Side-chain choices for a minibinder against a Fluviicola isomerase

How do you hold on to a mostly helical protein surface where long, charged side chains surround a few nonpolar ones? Charged and polar groups are already well served by water, so a binder has to offer them suitable partners while also fitting the shape between them. That is the problem at this site on 1-(5-phosphoribosyl)-5-[(5-phosphoribosylamino)methylideneamino] imidazole-4-carboxamide isomerase from Fluviicola.

The target sequence is: MIAIPAIDIIDNQIVRLFQGDYQQQTNYSLKPLEYAREIAANGLDYLHLVDLSGAKVGQIVHRELLAEIVSKTTLKVDFGGGVKTNKDVKKLLQLGANQVVIGSLCVKEPETVVSWIKEFGINQFILALDTDGTNLKINGWQDEAGITLEANMKYFEQFDELTILTTDIRKDGTGNGPSTNLYKELIQKFPNQRWIASGGVESLSDLEELREAGCYGCVIGKALLDGKITLKELKDFNDASI

The starting binder, 74 residues long, is: SGETDRKRREMRAQLEEFFGEQGDDLTSKELEATMRMMVVDYDDANGGDDDLADEIYDYVDELVAEAEAARRRR

The two are predicted to dock like this:
Amino acid sequence: MIAIPAIDIIDNQIVRLFQGDYQQQTNYSLKPLEYAREIAANGLDYLHLVDLSGAKVGQIVHRELLAEIVSKTTLKVDFGGGVKTNKDVKKLLQLGANQVVIGSLCVKEPETVVSWIKEFGINQFILALDTDGTNLKINGWQDEAGITLEANMKYFEQFDELTILTTDIRKDGTGNGPSTNLYKELIQKFPNQRWIASGGVESLSDLEELREAGCYGCVIGKALLDGKITLKELKDFNDASI
Amino acid sequence: SGETDRKRREMRAQLEEFFGEQGDDLTSKELEATMRMMVVDYDDANGGDDDLADEIYDYVDELVAEAEAARRRR
């Protein structure tokens, strides 16, 4: 399992939202490029970069930051938030995104997303299918999609080894541990897909539980930014992966 | 078309000006990323043309290779 540092961006600042709530925003003084350099300096290879401004307004806002991080570090960066068109995807890839993260469009226009996967290749994408335990959430977690994750996955079951990032929104920013049983159930139902967990990770023990559940990866934001897990510990965890 | 030819000339001229002014001060990755961003921004501002954009991305690769070769001769 690969544990991946994550940063959320509003106005070129690292932020954390409590359960996606913009009225409960924590701003960090650490600058995105400085943190990306620190991640790379600790021997980590990946960064999960979220354009929260873009997710909220439905239009990419921070593609210049993506290009800056890619040009000045060794990181393989996945980028999401505000992606709406085939041109958006192409331009993010041209700027050096390792993968493009597609969220709300998976619900709104699933056949369009299927066509992009066929055109650009399965390895160019991460599908972000975020849940409140019952329904998918869309538009930066501001709206309910009215569909379950399982029902939405029927559009994408034609692909093997598609990478799915699923945040349990109820756990995001809480520090109350991940929804390990959620991922066990998803892996059992969709065994041919790669599942990335997100939300509630507070310790290396939490990461071990997700690895034992069979997750392909896990994204970690708050625990790293608050110093509860160090970048060195994360590197050692990744090196010990099965 | 004549409009496509104009866009090609404009985009190449902007890249060449940037490369001449900054080529010695930036790394190859920084040159590539900045020039790719210039192409992305121009294409957005000018209605988009995927075939032309792809051609100009190839030209960015040529300029970066030229900068690398010049640095090795120093």

All structures and changes in binding described here are computed predictions, with no measurement to confirm them. Each mutant carries one replacement in the binder and is compared with the parent, meaning the best design up to that point.

Take M to R at position 37, in the binder's second helix. The methionine rests against target residues R63, E64 and L95. Carrying this replacement, the binder is predicted to form a weaker interaction with the target than the parent does. The arginine lies against the target's A67 and L95 but no longer against R63 or E64. A positive charge probably sits poorly in a partly nonpolar spot near another arginine.

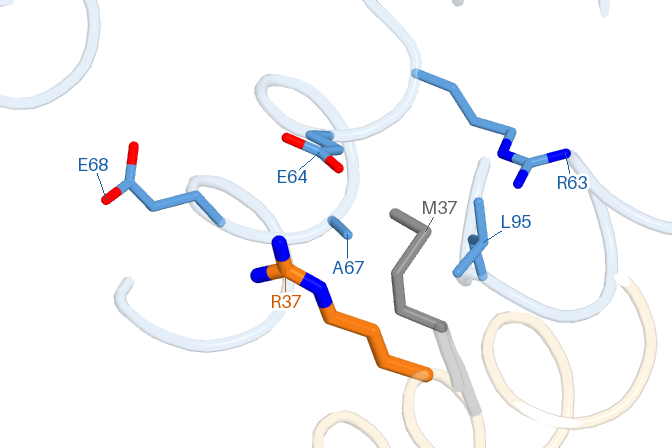
M to R at position 37, with the old side chain in gray, the new one in orange, and target residues R63, E64, A67, E68 and L95 in blue. Here and below, any dashes link polar atoms that lie close in one sampled model; the description keeps to bonds found in a majority of the models.

D to Q at position 49 changes a binder loop residue that only grazes the target's K87. For this mutant, we'd expect binding on par with the parent's. The glutamine is just as peripheral, and although the binder's D50 loses its salt bridge to K87, that seems to cost little. The parent is kept.

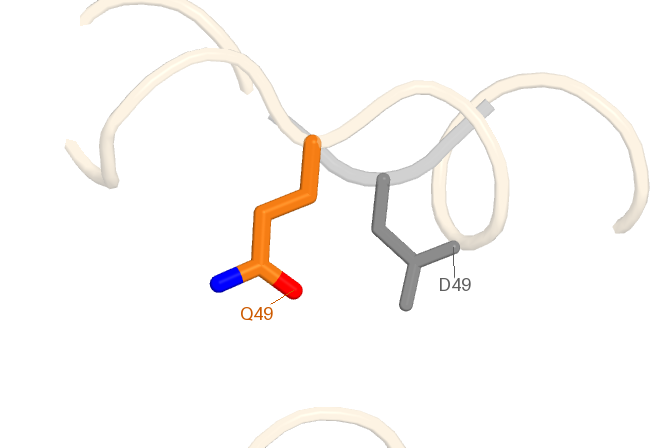
D to Q at position 49, with no target residue near enough to draw.

K to L at position 29 replaces a second-helix lysine that leans on the target's S71 and hydrogen bonds to the backbone of T73. In predicted binding, this makes the binder far inferior to the parent. The mutant cannot be placed reliably on the target, so its contacts are unknown. Leucine's side chain cannot donate a hydrogen bond, which may account for the loss.

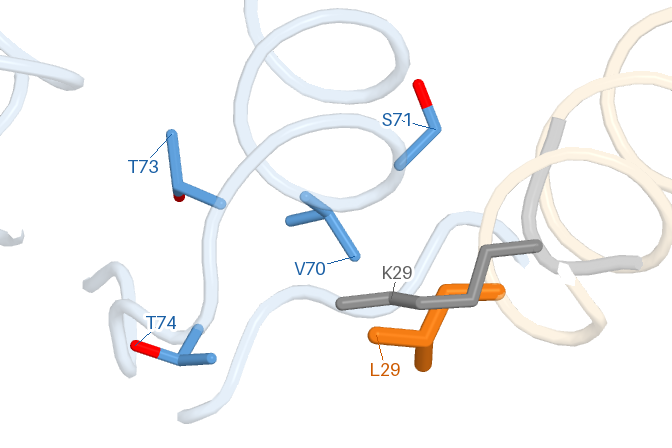
K to L at position 29, with target residues V70, S71, T73 and T74.

In the binder's third helix, Y to Q at position 57 exchanges a ring that lies against the target's Q94. The modelled interaction is weaker than the parent's. Glutamine still reaches Q94, but the binder's R36 loses its hydrogen bond to that same residue. The tyrosine may help hold Q94 where the arginine can use it.

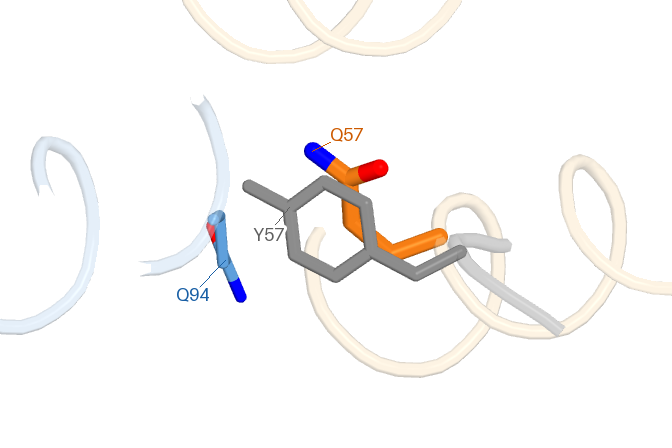
Y to Q at position 57, with target residue Q94.

R to E at position 36 reverses the charge of that second-helix arginine, which both touches and hydrogen bonds to the target's Q94. Here we'd expect much weaker binding than the parent's. No dependable bound arrangement emerges. Glutamate is shorter and cannot act as a donor when charged, so it probably cannot engage Q94 as arginine does.

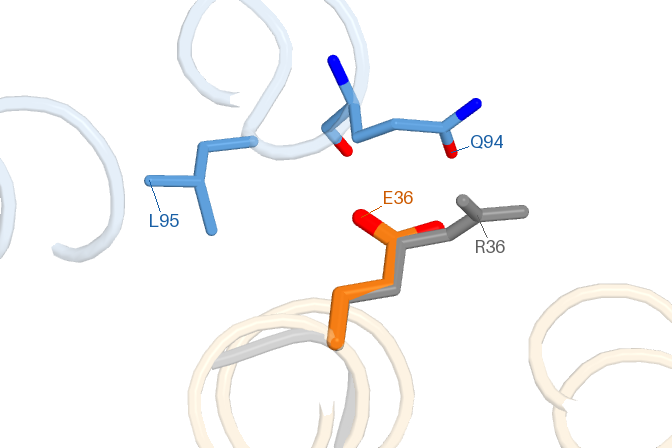
R to E at position 36, overlaid on the parent's pose, with target residues Q94 and L95.

K to Y at position 29 puts an aromatic side chain in place of the lysine that meets the target's S71 and the T73 backbone. By prediction, this leaves the binder inferior to the parent, and how it sits on the target is uncertain. The penalty is smaller than with leucine, perhaps because tyrosine has more reach and a polar tip, but neither appears to substitute for a flexible chain ending in an amine.

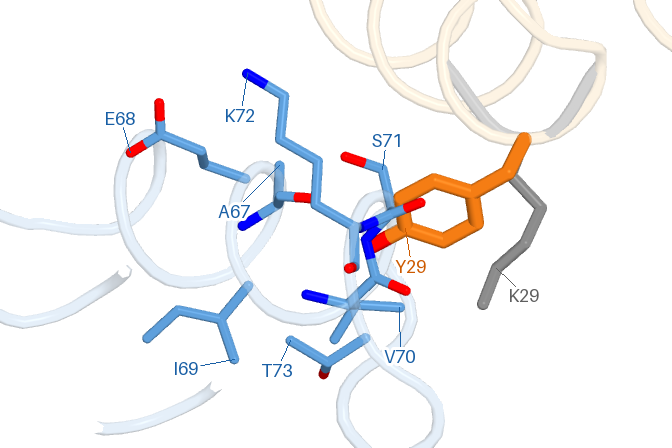
K to Y at position 29, overlaid on the parent's pose, with target residues A67 through T73.

D to N at position 44 alters a second-helix aspartate that forms salt bridges with the target's R63 and K91. With asparagine there, the computed interaction is far weaker than the parent's. The model offers no trustworthy geometry for it. Still, asparagine is nearly the same size and shape as aspartate, so the comparison points to the negative charge as the important feature.

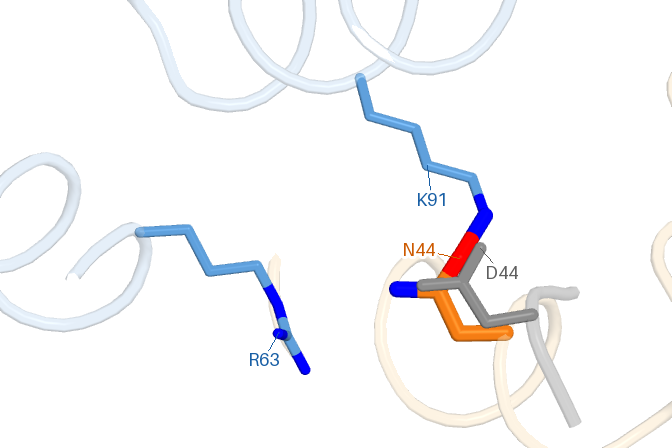
D to N at position 44, with target residues R63 and K91.

M to H at position 37 brings an imidazole to where methionine contacts the target's R63, E64 and L95. We'd expect this mutant to bind more weakly than the parent. Its placement is too uncertain to read contacts from, but a rigid, polar ring plausibly follows this surface less well than a flexible, nonpolar chain.

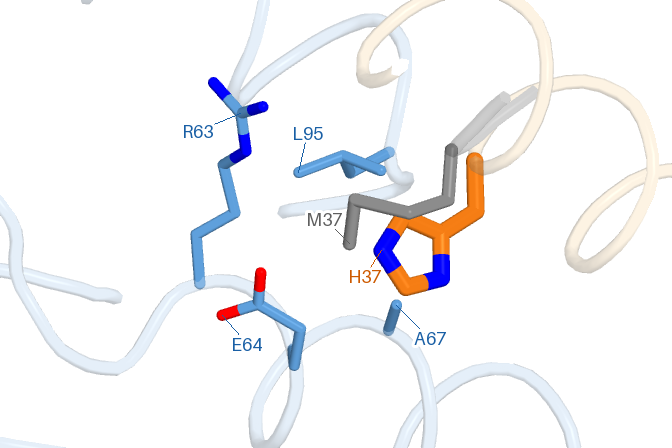
M to H at position 37, with target residues R63, E64, A67 and L95.

D to I at position 54 swaps out a third-helix aspartate that pairs with the target's K90. In terms of modelled binding, the mutant is inferior to the parent. There is no convincing complex to inspect, though isoleucine cannot make a salt bridge and would presumably leave the lysine facing a greasy surface.

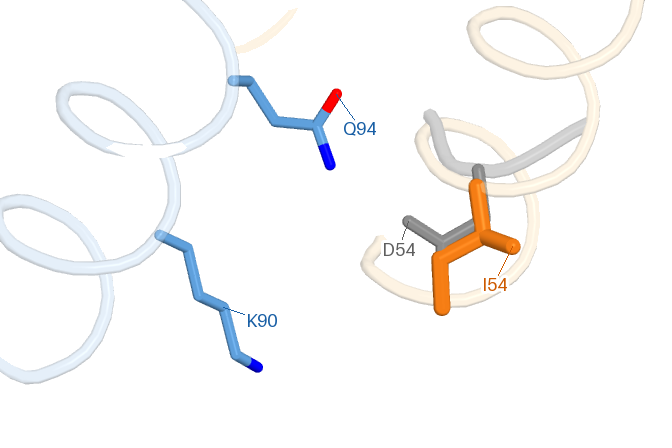
D to I at position 54, with target residues K90 and Q94.

D to L at position 44 substitutes a hydrocarbon for the carboxylate that bridges the target's R63 and K91. Carrying leucine, the binder is predicted to interact much more weakly than the parent. It too lacks a reliable bound structure. With both a polar and a nonpolar neutral residue faring badly, the missing charge is the simplest shared explanation.

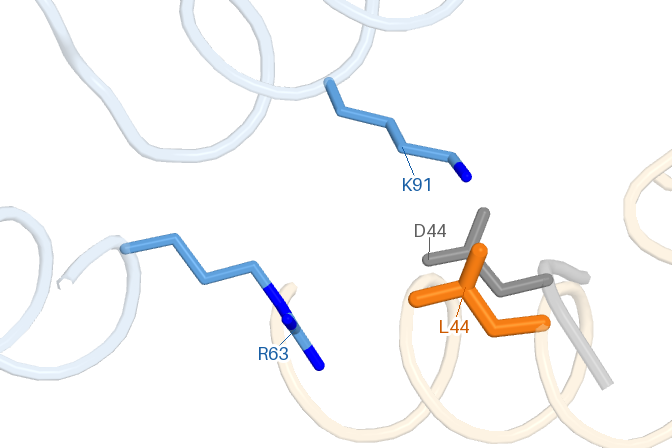
D to L at position 44, with target residues R63 and K91.

G to L at position 48 adds a side chain in the binder's loop, where glycine makes only glancing contact with the target's K87. For this mutant, we'd expect far stronger binding than the parent's, and it becomes the new parent. The backbone of L48 hydrogen bonds to K87, and that lysine now forms a salt bridge with the binder's D43 instead of D50. Since the new bond uses the main chain, leucine may work by restricting a flexible loop to a useful shape.

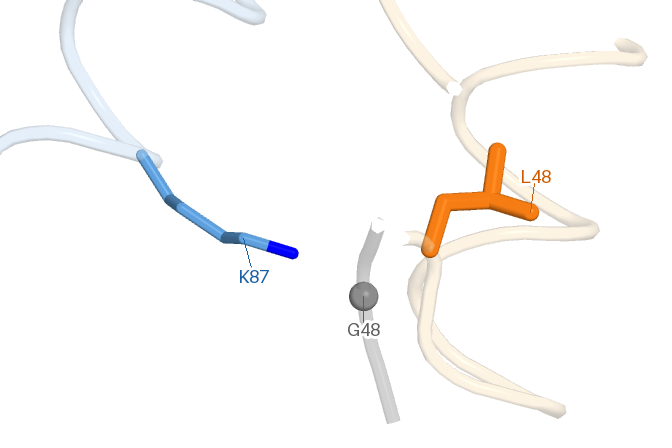
G to L at position 48, with target residue K87.

With L48 in place, D to T at position 41 changes a second-helix aspartate that pairs with the target's R63 but also sits near its negatively charged E64. Predicted binding is on par with the parent's. Threonine makes no persistent contact with the target, so losing an attraction and relieving a repulsion may roughly cancel. D41 stays.

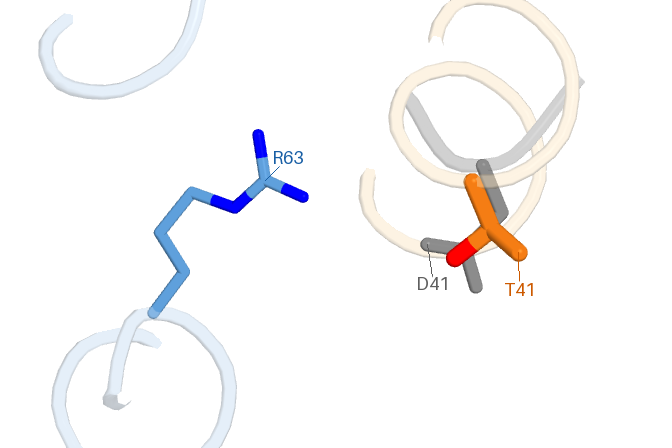
D to T at position 41, with target residue R63.

M to Y at position 37 introduces a large ring where methionine nestles against the target's R63, E64 and L95. The resulting interaction is computed to be weaker than the parent's. Tyrosine keeps E64 and L95 but gives up R63, and the binder's D41 loses both its salt bridge to R63 and its closeness to E64. The ring's bulk likely disturbs the local fit, consistent with arginine and histidine also falling short of methionine.

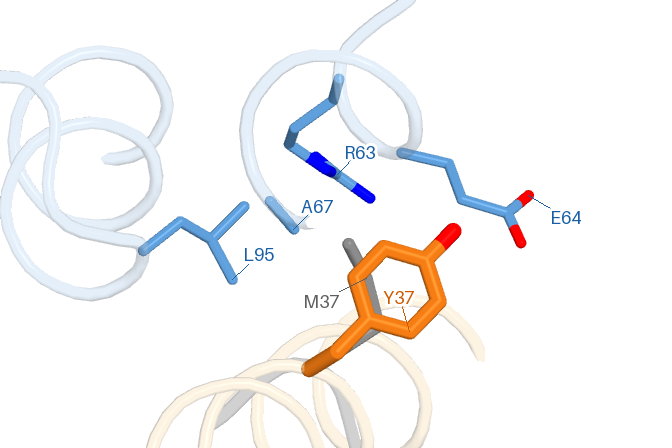
M to Y at position 37, with target residues R63, E64, A67 and L95.

Y to S at position 57 puts a small hydroxyl side chain in place of the ring resting on the target's Q94. We'd expect binding to be much weaker than the parent's. Serine hardly reaches Q94, and the hydrogen bond from the binder's R36 disappears again. Glutamine at least preserves the packing, which may explain why serine costs more.

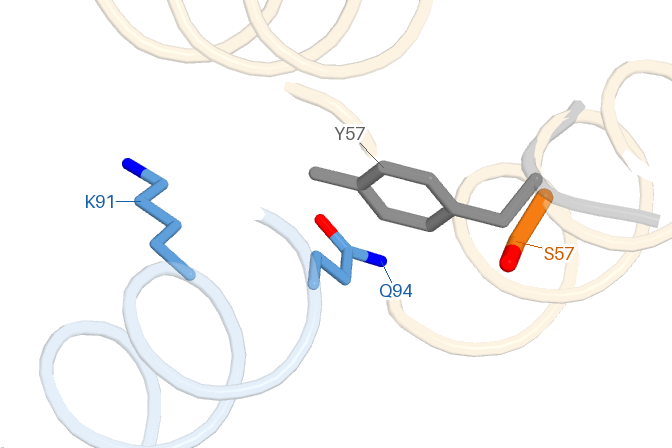
Y to S at position 57, with target residues K91 and Q94.

E to T at position 30 shortens a second-helix side chain that lies against the target's S71. As far as predicted binding goes, the mutant is level with the parent. Threonine only brushes S71, suggesting that the glutamate's contact contributes little. The replacement is not carried forward.

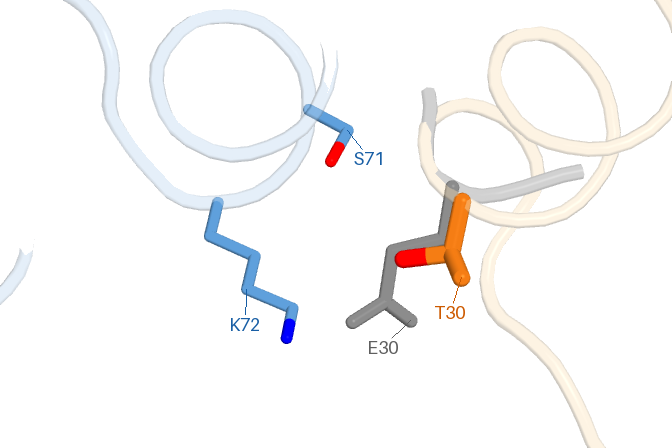
E to T at position 30, with target residues S71 and K72.

A to I at position 33 enlarges a second-helix residue that, in this parent, lightly touches the target's A67 and S71. Carrying isoleucine, the binder forms a stronger modelled interaction than the parent does. The new side chain fits against the target's A67, V70, S71 and L95, probably burying nonpolar surface that alanine is too small to cover. This mutant, with both I33 and L48, becomes the parent.

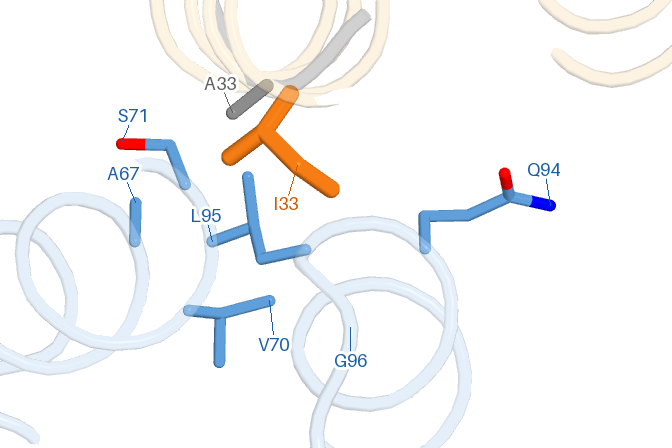
A to I at position 33, with target residues including A67, V70, S71 and L95.

D to K at position 25 reverses a charge in the binder's first helix, at a residue with no lasting target contact. We'd expect binding to match the parent's. Lysine finds no steady partner either, so the position appears to lie outside the interface. The parent is unchanged.

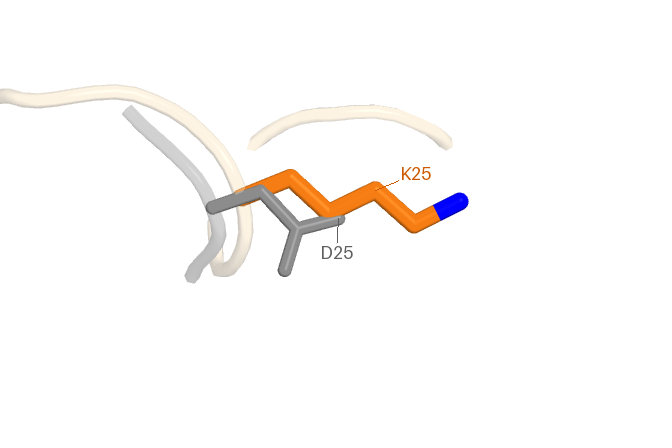
D to K at position 25, with no target residue near enough to draw.

Y to N at position 57 sets a short amide where tyrosine meets the target's Q94. In predicted binding, this makes the binder inferior to the parent. Asparagine only skims Q94, the binder's R36 loses its hydrogen bond there, and I33 comes away from the target's L95. A new hydrogen bond from the binder's K29 to the target's V70 backbone apparently does not compensate. Glutamine, serine and asparagine all disrupt the R36 bond, supporting the idea that tyrosine organizes its surroundings.

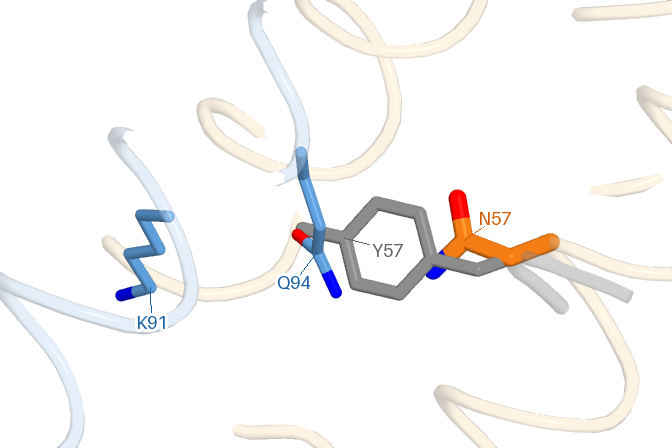
Y to N at position 57, with target residues K91 and Q94.

The best design of the series carries G to L at position 48 and A to I at position 33. It is predicted to bind far better than the starting binder, and its interface is modelled with confidence.

Its sequence is: SGETDRKRREMRAQLEEFFGEQGDDLTSKELEITMRMMVVDYDDANGLDDDLADEIYDYVDELVAEAEAARRRR

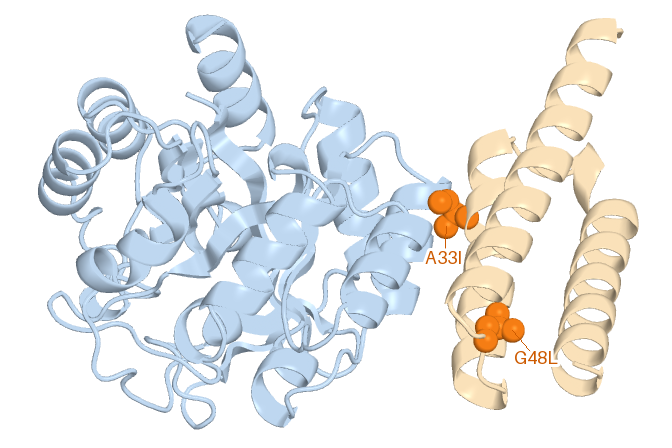
The whole final complex, with the target in pale blue, the binder in pale orange, and the side chains that differ from the start as orange spheres.

So what does this target want? In the middle of the site, the predictions favor nonpolar side chains from the binder's second helix: I33 over the target's A67, V70, S71 and L95, and a flexible M37 against its R63, E64 and L95. The binder's V40 also contacts this area, although no mutant tests it.

Around that center, they favor acids facing the target's basic residues, above all the binder's D44 between R63 and K91. In the final model, the binder's D43 also pairs with the target's K87 and K91, and its D50 with K90, while leucine at binder position 48 goes with a backbone hydrogen bond to K87. The target's Q94 is best served by the binder's R36 as a donor with the Y57 ring alongside. Lysine is preferred at binder position 29, where it ends up against the target's V70.

The predictions argue against neutralizing the binder's D44, reversing the charge of R36, shrinking Y57, putting leucine or tyrosine at position 29 or isoleucine at 54, and placing a charged or ring-shaped side chain at 37. Binder positions 25, 30, 41 and 49 tolerate the replacements tried, with no predicted gain in binding.